# Designing a minibinder, variant by variant

The target is a bacterial gamma-butyrobetaine hydroxylase-like N-terminal domain-containing protein.

Target sequence: MVLVKKKAKPEKIILSEDIYILWRDGHESHISYFDLRDACPCASCVDELSGEKTLDSNTIPKDIRPLKSEYVGNYALRVYWSDKHDTGIFHYKMLRDFEKST

Starting binder: GPYFYIEMEPFENENGLYFNFRIRGPRAPREEITEAIEARLRAQGVPTLLVRSMLEAILEDAEEEGYNELELEYDAKHAQIIKVRARQ

Here is the predicted structure of the unmutated complex.
Amino acid sequence: MVLVKKKAKPEKIILSEDIYILWRDGHESHISYFDLRDACPCASCVDELSGEKTLDSNTIPKDIRPLKSEYVGNYALRVYWSDKHDTGIFHYKMLRDFEKST
Amino acid sequence: GPYFYIEMEPFENENGLYFNFRIRGPRAPREEITEAIEARLRAQGVPTLLVRSMLEAILEDAEEEGYNELELEYDAKHAQIIKVRARQ
Repeated sequence: MVLVKKKAKPEKIILSEDIYILWRDGHESHISYFDLRDACPCASCVDELSGEKTLDSNTIPKDIRPLKSEYVGNYALRVYWSDKHDTGIFHYKMLRDFEKST
Repeated sequence: GPYFYIEMEPFENENGLYFNFRIRGPRAPREEITEAIEARLRAQGVPTLLVRSMLEAILEDAEEEGYNELELEYDAKHAQIIKVRARQ
């Protein structure tokens, strides 16, 4: 019998030293603010025709932090950054899978 | 007969161009719904590459939760779905 994977849904999101997420299946994520900001998927940070990153990581303040966040439906987290970037919408699958190989 | 129905309404203001989608029957095959939305956006000259993964996640959840209606707001300037409302 193949178990159906539970969809990645957050139980709790805490903005402290990093972004901490407790997922409903018990998994925990810690994502640095810099790393999440650097991975912003919006059209200001990624070329919408090619999908290639256009954000220059050197332009991100080293002390970048969220000013606030909000839910987009049951699907994503929008983050309002201290550098005034507020178009970053991070769907939960991206957040769950954030530890990627490079 | 069609398994789903999509309305699209463009809206423009000082901040940019937006598209409001209302989807009835969001549990129809996700590829067909996705293709229909992308075709509507492409007809408006709007790139669709960045919307696909978020849209697929939304439609997958609608199938799991049994929703019959979705409303989405797409910000074309930033290529992001910025609002999602779902109904039984």

All structures and binding effects described here are computed predictions, not measurements.

## 1. L50H and H78D

Problem: Would swapping the starting binder, our baseline, for the L50H/H78D variant improve predicted binding?

Solution: No, it is a large setback. In the baseline, helix 2 residue L50 rests against target A43 and E48, while loop residue H78 meets target T87 and shares a backbone hydrogen bond with A43. The variant cannot be placed reliably on the target. Losing a hydrophobic side chain or adding a negative charge could be responsible.

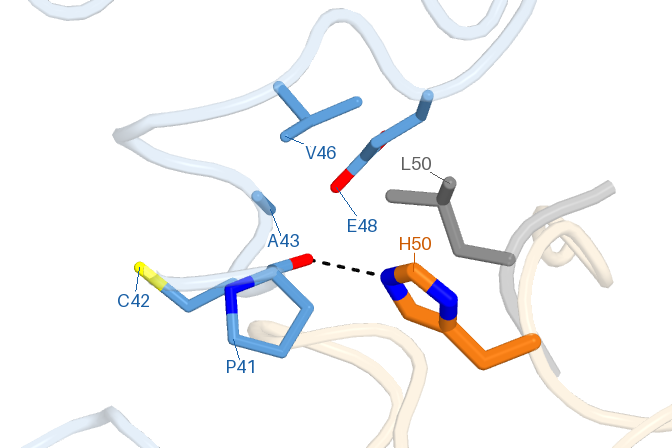
L50H near target P41, C42, A43, V46 and E48, with the old side chain gray, the new one orange and target residues blue. These views use one predicted model apiece and draw its polar contacts as dashes; the text goes by what most predictions agree on, which may be fewer bonds.

## 2. H78R

Problem: What is the verdict on H78R?

Solution: Strongly detrimental in the prediction, with no dependable binding arrangement. Arginine could in principle keep the backbone bond to target A43, so the result suggests that its long, charged side chain suits the space beside target T87 poorly.

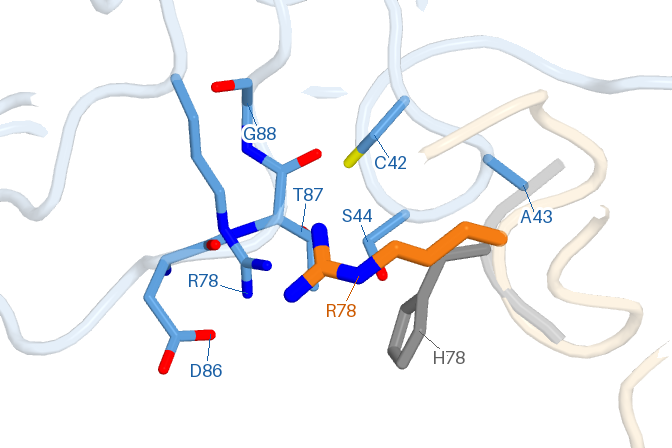
H78R overlaid on the baseline complex, with target C42, A43, S44, R78, D86, T87 and G88.

## 3. E64Q and E65Y

Problem: Relative to the baseline, is the E64Q/E65Y variant predicted to bind more tightly or more loosely?

Solution: Much more loosely, and its placement is uncertain. On the baseline's helix 2, E64 lies against target K7 and E65 grazes target K9. Removing both negative charges plausibly weakens attraction to these lysines.

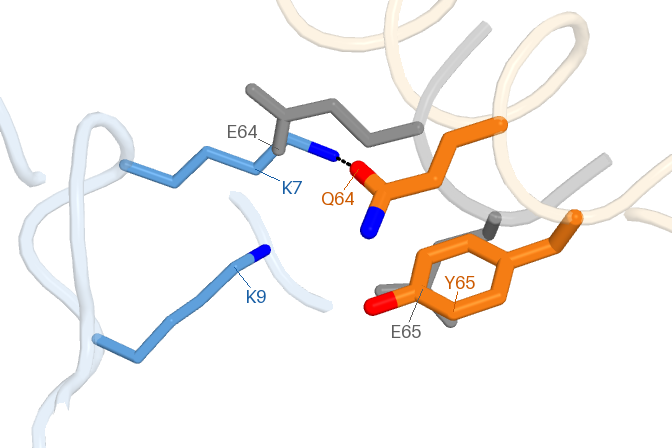
E64Q and E65Y beside target K7 and K9.

## 4. Y67V

Problem: Would adopting Y67V improve modelled binding?

Solution: No, it is a major setback, leaving no trustworthy complex. Binder loop residue Y67 only brushes target N74 and Y75, so its contacts do not explain so large a loss. Smaller, branched valine may alter the loop's shape.

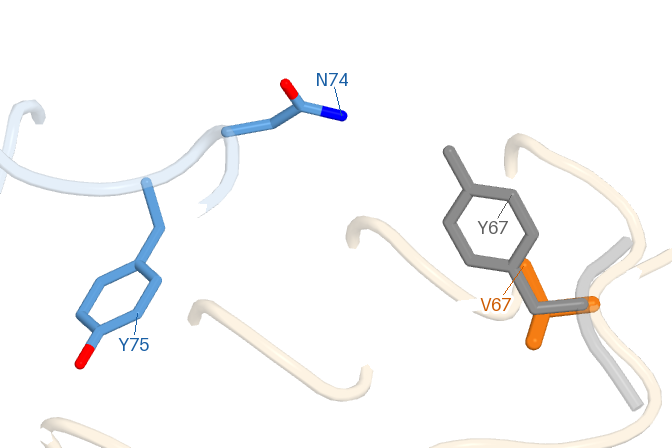
Y67V beside target N74 and Y75.

## 5. D61E and Q80Y

Problem: How should we judge D61E with Q80Y?

Solution: As highly detrimental to predicted binding. On helix 2, binder D61 forms a salt bridge with target K9 and a hydrogen bond with target Y75. Binder loop residue Q80 sits against target C42 and I89, hydrogen bonding to the latter's backbone. The variant finds no convincing fit, perhaps because glutamate shifts the charge or tyrosine crowds the loop.

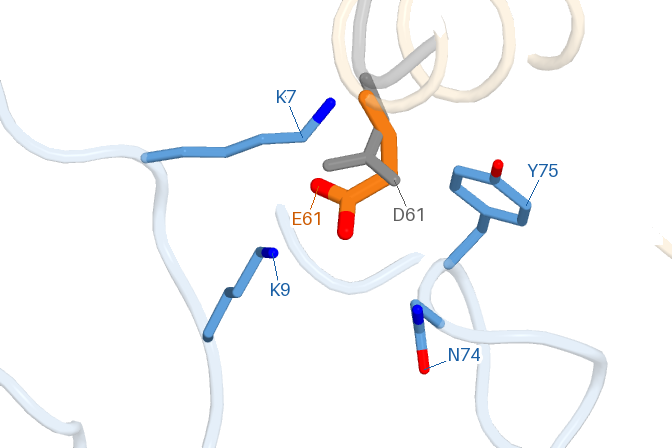
D61E overlaid on the baseline complex, with target K7, K9, N74 and Y75.

## 6. L50Y and A79W

Problem: Should we expect a tighter or a looser binder from L50Y with A79W?

Solution: A far looser one, with no well-defined binding mode. Binder L50 nestles against target A43 and E48, which binder loop residue A79 only just reaches. Two large aromatic side chains may overfill this shared space.

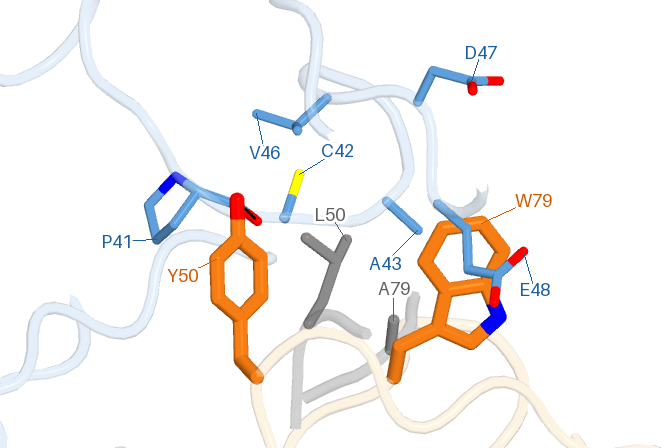
L50Y and A79W near target P41, C42, A43, V46, D47 and E48.

## 7. L49I and E64M

Problem: Would trading the baseline for L49I/E64M help?

Solution: No, predicted binding falls sharply. Along helix 2, binder L49 contacts target S50 and binder E64 contacts target K7, but the variant's contacts are uncertain. Isoleucine is less comfortable in a helix than leucine, and methionine removes a charge near lysine. Either could matter.

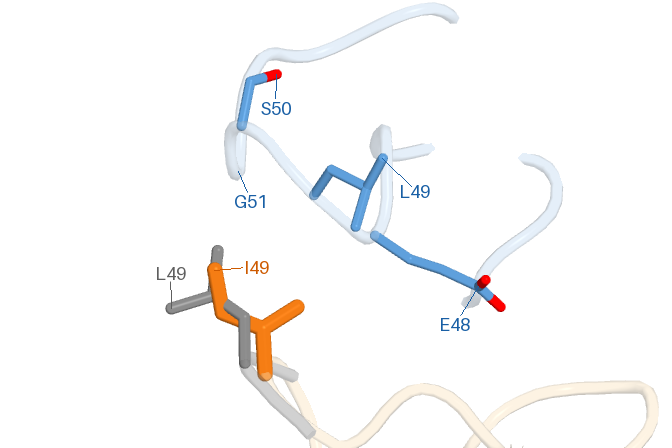
Binder L49I near target E48, L49, S50 and G51.

## 8. A79W and Q80I

Problem: What is the verdict on A79W with Q80I?

Solution: Very detrimental, by computation, and no reliable complex emerges. Tryptophan adds bulk where binder A79 skims target A43 and E48. Isoleucine lacks the amide with which binder Q80 bonds to the backbone of target I89. The two effects cannot be separated here.

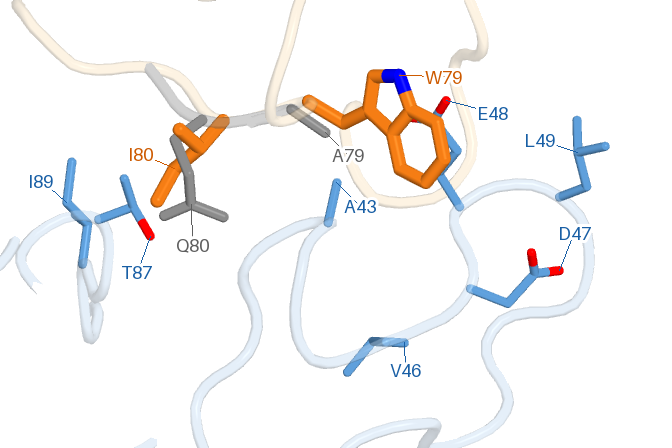
Q80I and A79W overlaid on the baseline complex, with target A43, V46, D47, E48, L49, T87 and I89.

## 9. Q80M

Problem: Is the Q80M variant modelled as a tighter or a looser binder than the baseline?

Solution: Much tighter, and it becomes the baseline. Methionine gives up the hydrogen bond to the backbone of target I89, but stays against C42 and I89 and also reaches target P41. A flexible, unbranched hydrophobic chain appears to suit this largely nonpolar patch well enough to outweigh the lost bond.

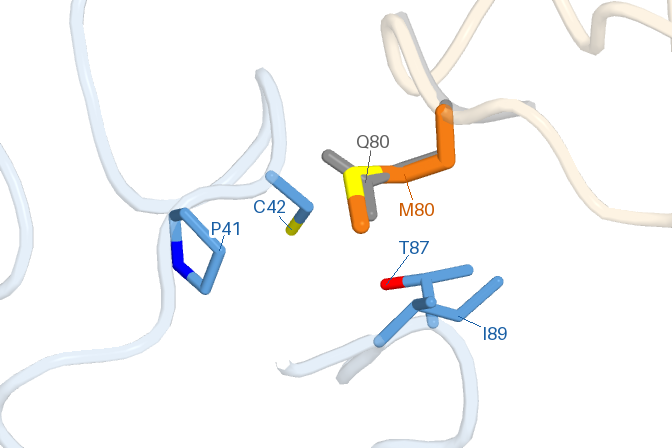
Q80M beside target P41, C42, T87 and I89.

## 10. D61E and H78Y

Problem: Would adding D61E and H78Y improve on this baseline?

Solution: No, a severe setback is predicted, with the binder's position unresolved. Baseline D61 touches target K7 and pairs with K9, while binder H78 still engages target A43 and T87. Both replacements are longer and may disturb this spacing.

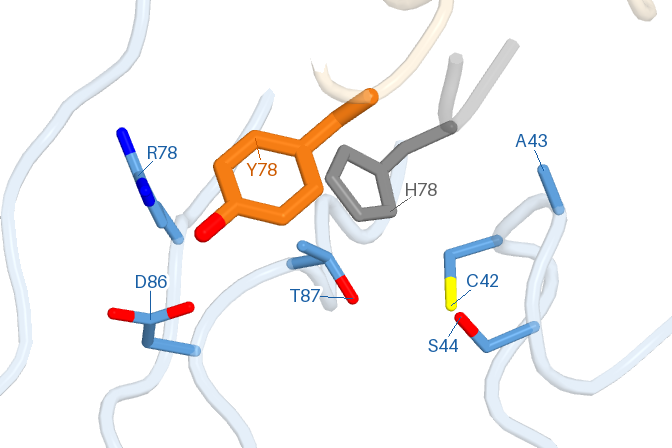
H78Y near target C42, A43, S44, R78, D86 and T87.

## 11. M54Q and M80Q

Problem: How should we judge M54Q with M80Q?

Solution: As beneficial in the prediction, so both enter the baseline. On helix 2, M54 leans on target I89 and H91, whereas Q54 makes only glancing contact with target Y75 and H91. Restoring binder Q80 recovers the bond to the I89 backbone and loses the contact with target P41.

This variant differs from the start only by M54Q, so that substitution accounts for its lead over the start. Such faint contacts do not explain why, though an amide may suit the polar groups of tyrosine and histidine.

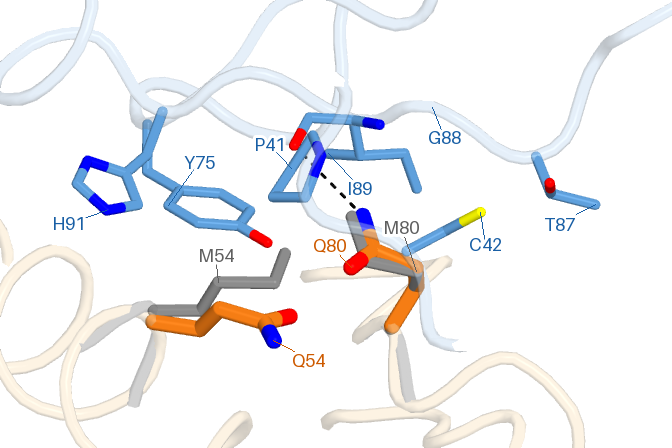
M80Q and M54Q with target P41, C42, Y75, T87, G88, I89 and H91.

## 12. L50F and A57G

Problem: Do L50F and A57G tighten or loosen computed binding?

Solution: They loosen it greatly, and no clear docking arrangement remains. Baseline L50 fits against target A43, V46 and E48, and binder A57 against target H91. Phenylalanine may be too broad, while glycine removes a contacting methyl group and may destabilize helix 2.

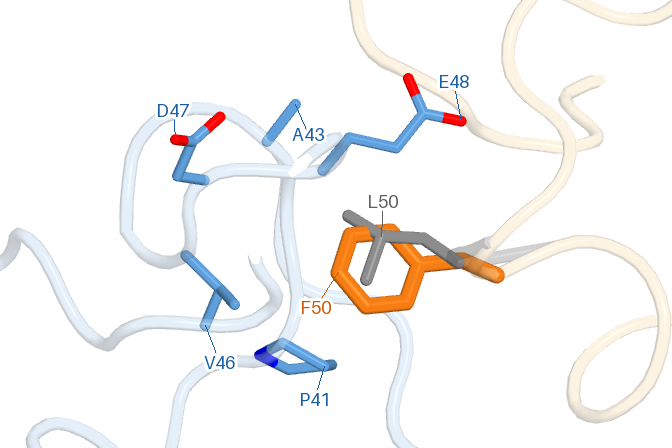
L50F near target P41, A43, V46, D47 and E48.

## 13. E65M and I81W

Problem: Would switching to E65M/I81W improve predicted binding?

Solution: No, it is a long step backward, without a credible bound structure. In this baseline, E65 forms a salt bridge with target K9, which methionine cannot do. The backbone of binder loop residue I81 hydrogen bonds to target Y75, and bulky tryptophan might displace it.

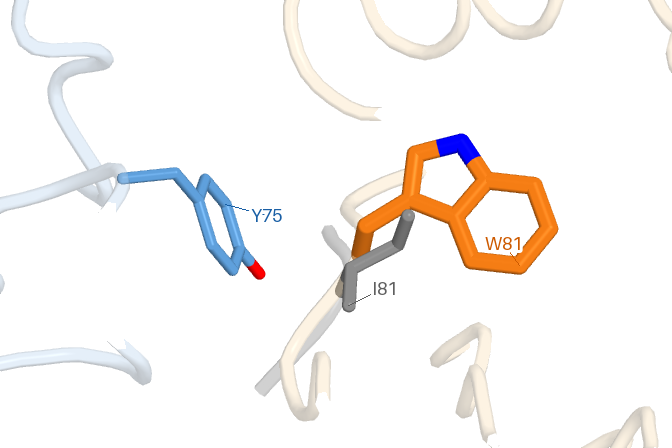
I81W beside target Y75.

## 14. I58T and H78Q

Problem: What is the verdict on I58T with H78Q?

Solution: Strongly detrimental as modelled, leaving the interface undefined. Threonine offers less hydrophobic surface where I58, on helix 2, meets target Y75. Glutamine removes the binder's histidine ring beside target T87. Either loss could contribute.

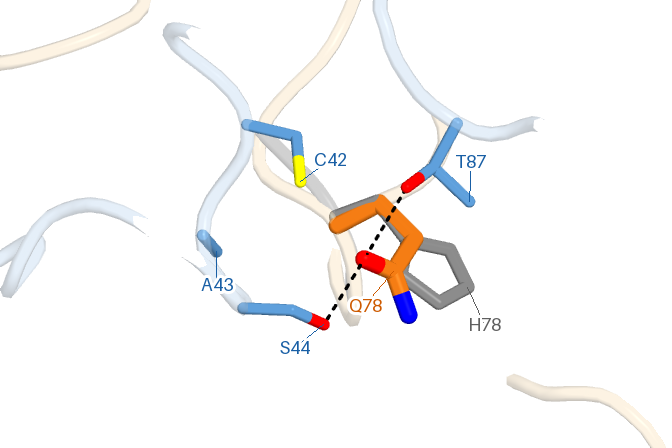
H78Q near target C42, A43, S44 and T87.

## 15. L72F

Problem: Is the L72F variant expected to bind more tightly or more loosely than the baseline?

Solution: More loosely. Neither side chain at this position on binder strand 3 keeps contact with the target. Elsewhere, binder A57 gains contact with target Y75 and binder E64 with target K7, but binder I81 loses its backbone bond to Y75. The larger ring may act indirectly, by shifting the binder's fold.

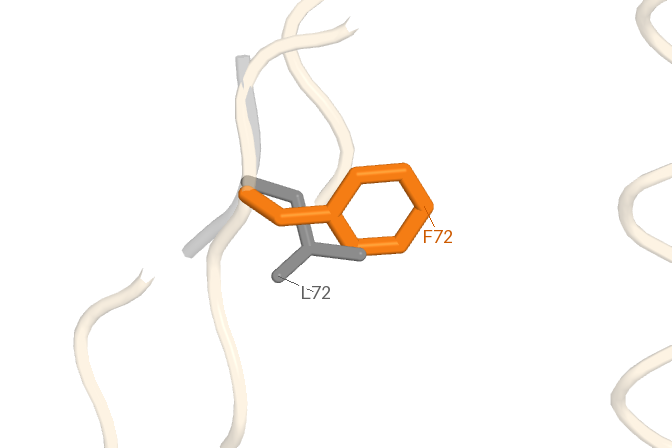
L72F, with no target residue close enough to be drawn.

## 16. L50M and E64Q

Problem: Would replacing the baseline with L50M/E64Q be an improvement?

Solution: No, predicted binding suffers badly and the placement becomes unreliable. Binder L50 covers target A43, V46 and E48, whereas binder E64 now scarcely reaches target K6. That points toward the loss of leucine's branched shape, although the lost charge could also matter.

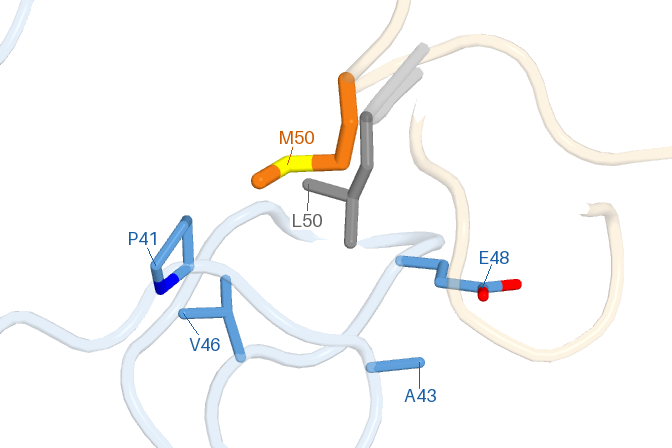
L50M near target P41, A43, V46 and E48.

## 17. L49S and L50Y

Problem: How should we judge L49S with L50Y?

Solution: As very detrimental to computed binding, with no settled fit. Serine shortens the binder side chain that meets target S50, and tyrosine puts a large ring where leucine lies against target A43, V46 and E48. Helix 2 may no longer match this target loop.

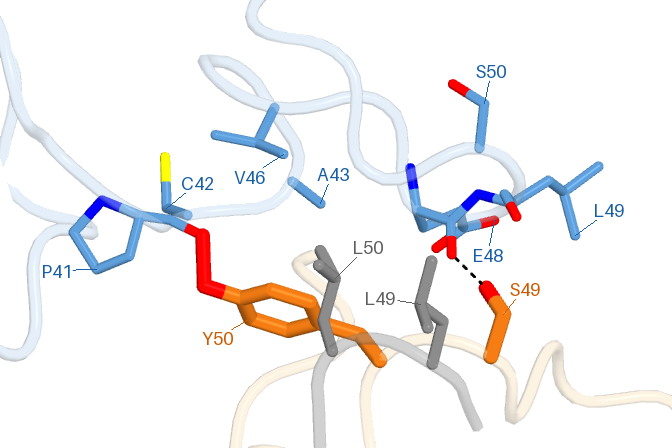
Binder L50Y and L49S near target P41, C42, A43, V46, E48, L49 and S50.

## 18. T34R and I82P

Problem: Relative to the baseline, is T34R/I82P predicted to be a tighter or a looser binder?

Solution: Tighter, and both substitutions are kept. Position 34, on helix 1, has no lasting target contact before or after. Binder loop residue P82 rests on target I89 as isoleucine does, and binder Q54 now settles against target Y75. Proline may stiffen the loop in a useful shape, but an indirect contribution from T34R cannot be excluded.

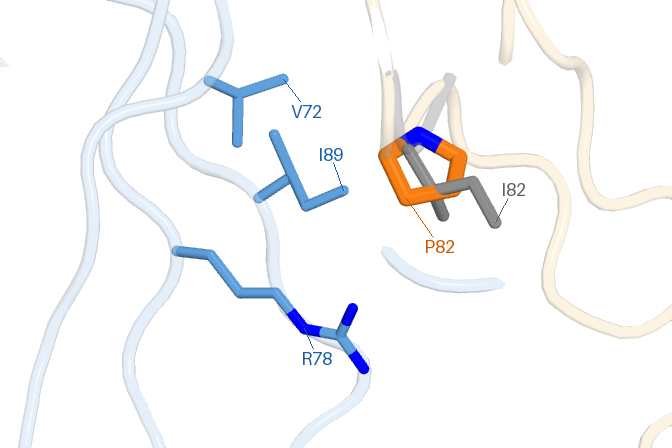
I82P near target V72, R78 and I89.

## What this target wants from a binder

Variant 18 is the best overall, with far better predicted binding than the start. It carries T34R, M54Q and I82P.

Final binder: GPYFYIEMEPFENENGLYFNFRIRGPRAPREEIREAIEARLRAQGVPTLLVRSQLEAILEDAEEEGYNELELEYDAKHAQIPKVRARQ

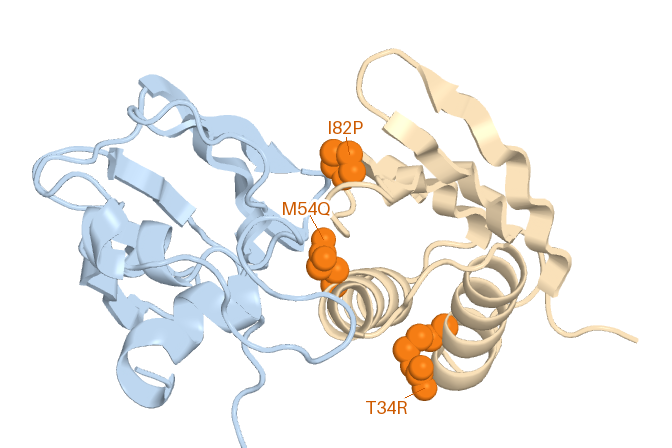
The whole final complex, with the target pale blue, the binder pale orange and the side chains changed by T34R, M54Q and I82P as orange spheres.

Along binder helix 2, the predictions favor leucines at 49 and 50 against the target loop from A43 to S50, and small S53 and A57 beside target H91. Glutamine is preferred to methionine at 54. In the final model it hydrogen bonds to target Y75, which also meets the binder's hydrophobic I58 and V84. Binder D61 pairs with target K9, and keeping the acidic E64 and E65 looks prudent, though none of these three is varied alone.

In the binder's loops, the predictions favor Y67, which ends up hydrogen bonded to target N74, and H78 beside target A43 and T87. Position 80 accepts flexible, unbranched glutamine or methionine against target P41, C42 and I89. Binder P82 is favored in combination with R34.

The clearest substitutions to avoid are H78R, Y67V and, less severely, L72F, since each lowers predicted binding on its own. Replacing binder L50, removing charges near the target's lysines and placing aromatic rings at binder positions 79 to 81 also look unfavorable, although that evidence comes entirely from paired substitutions.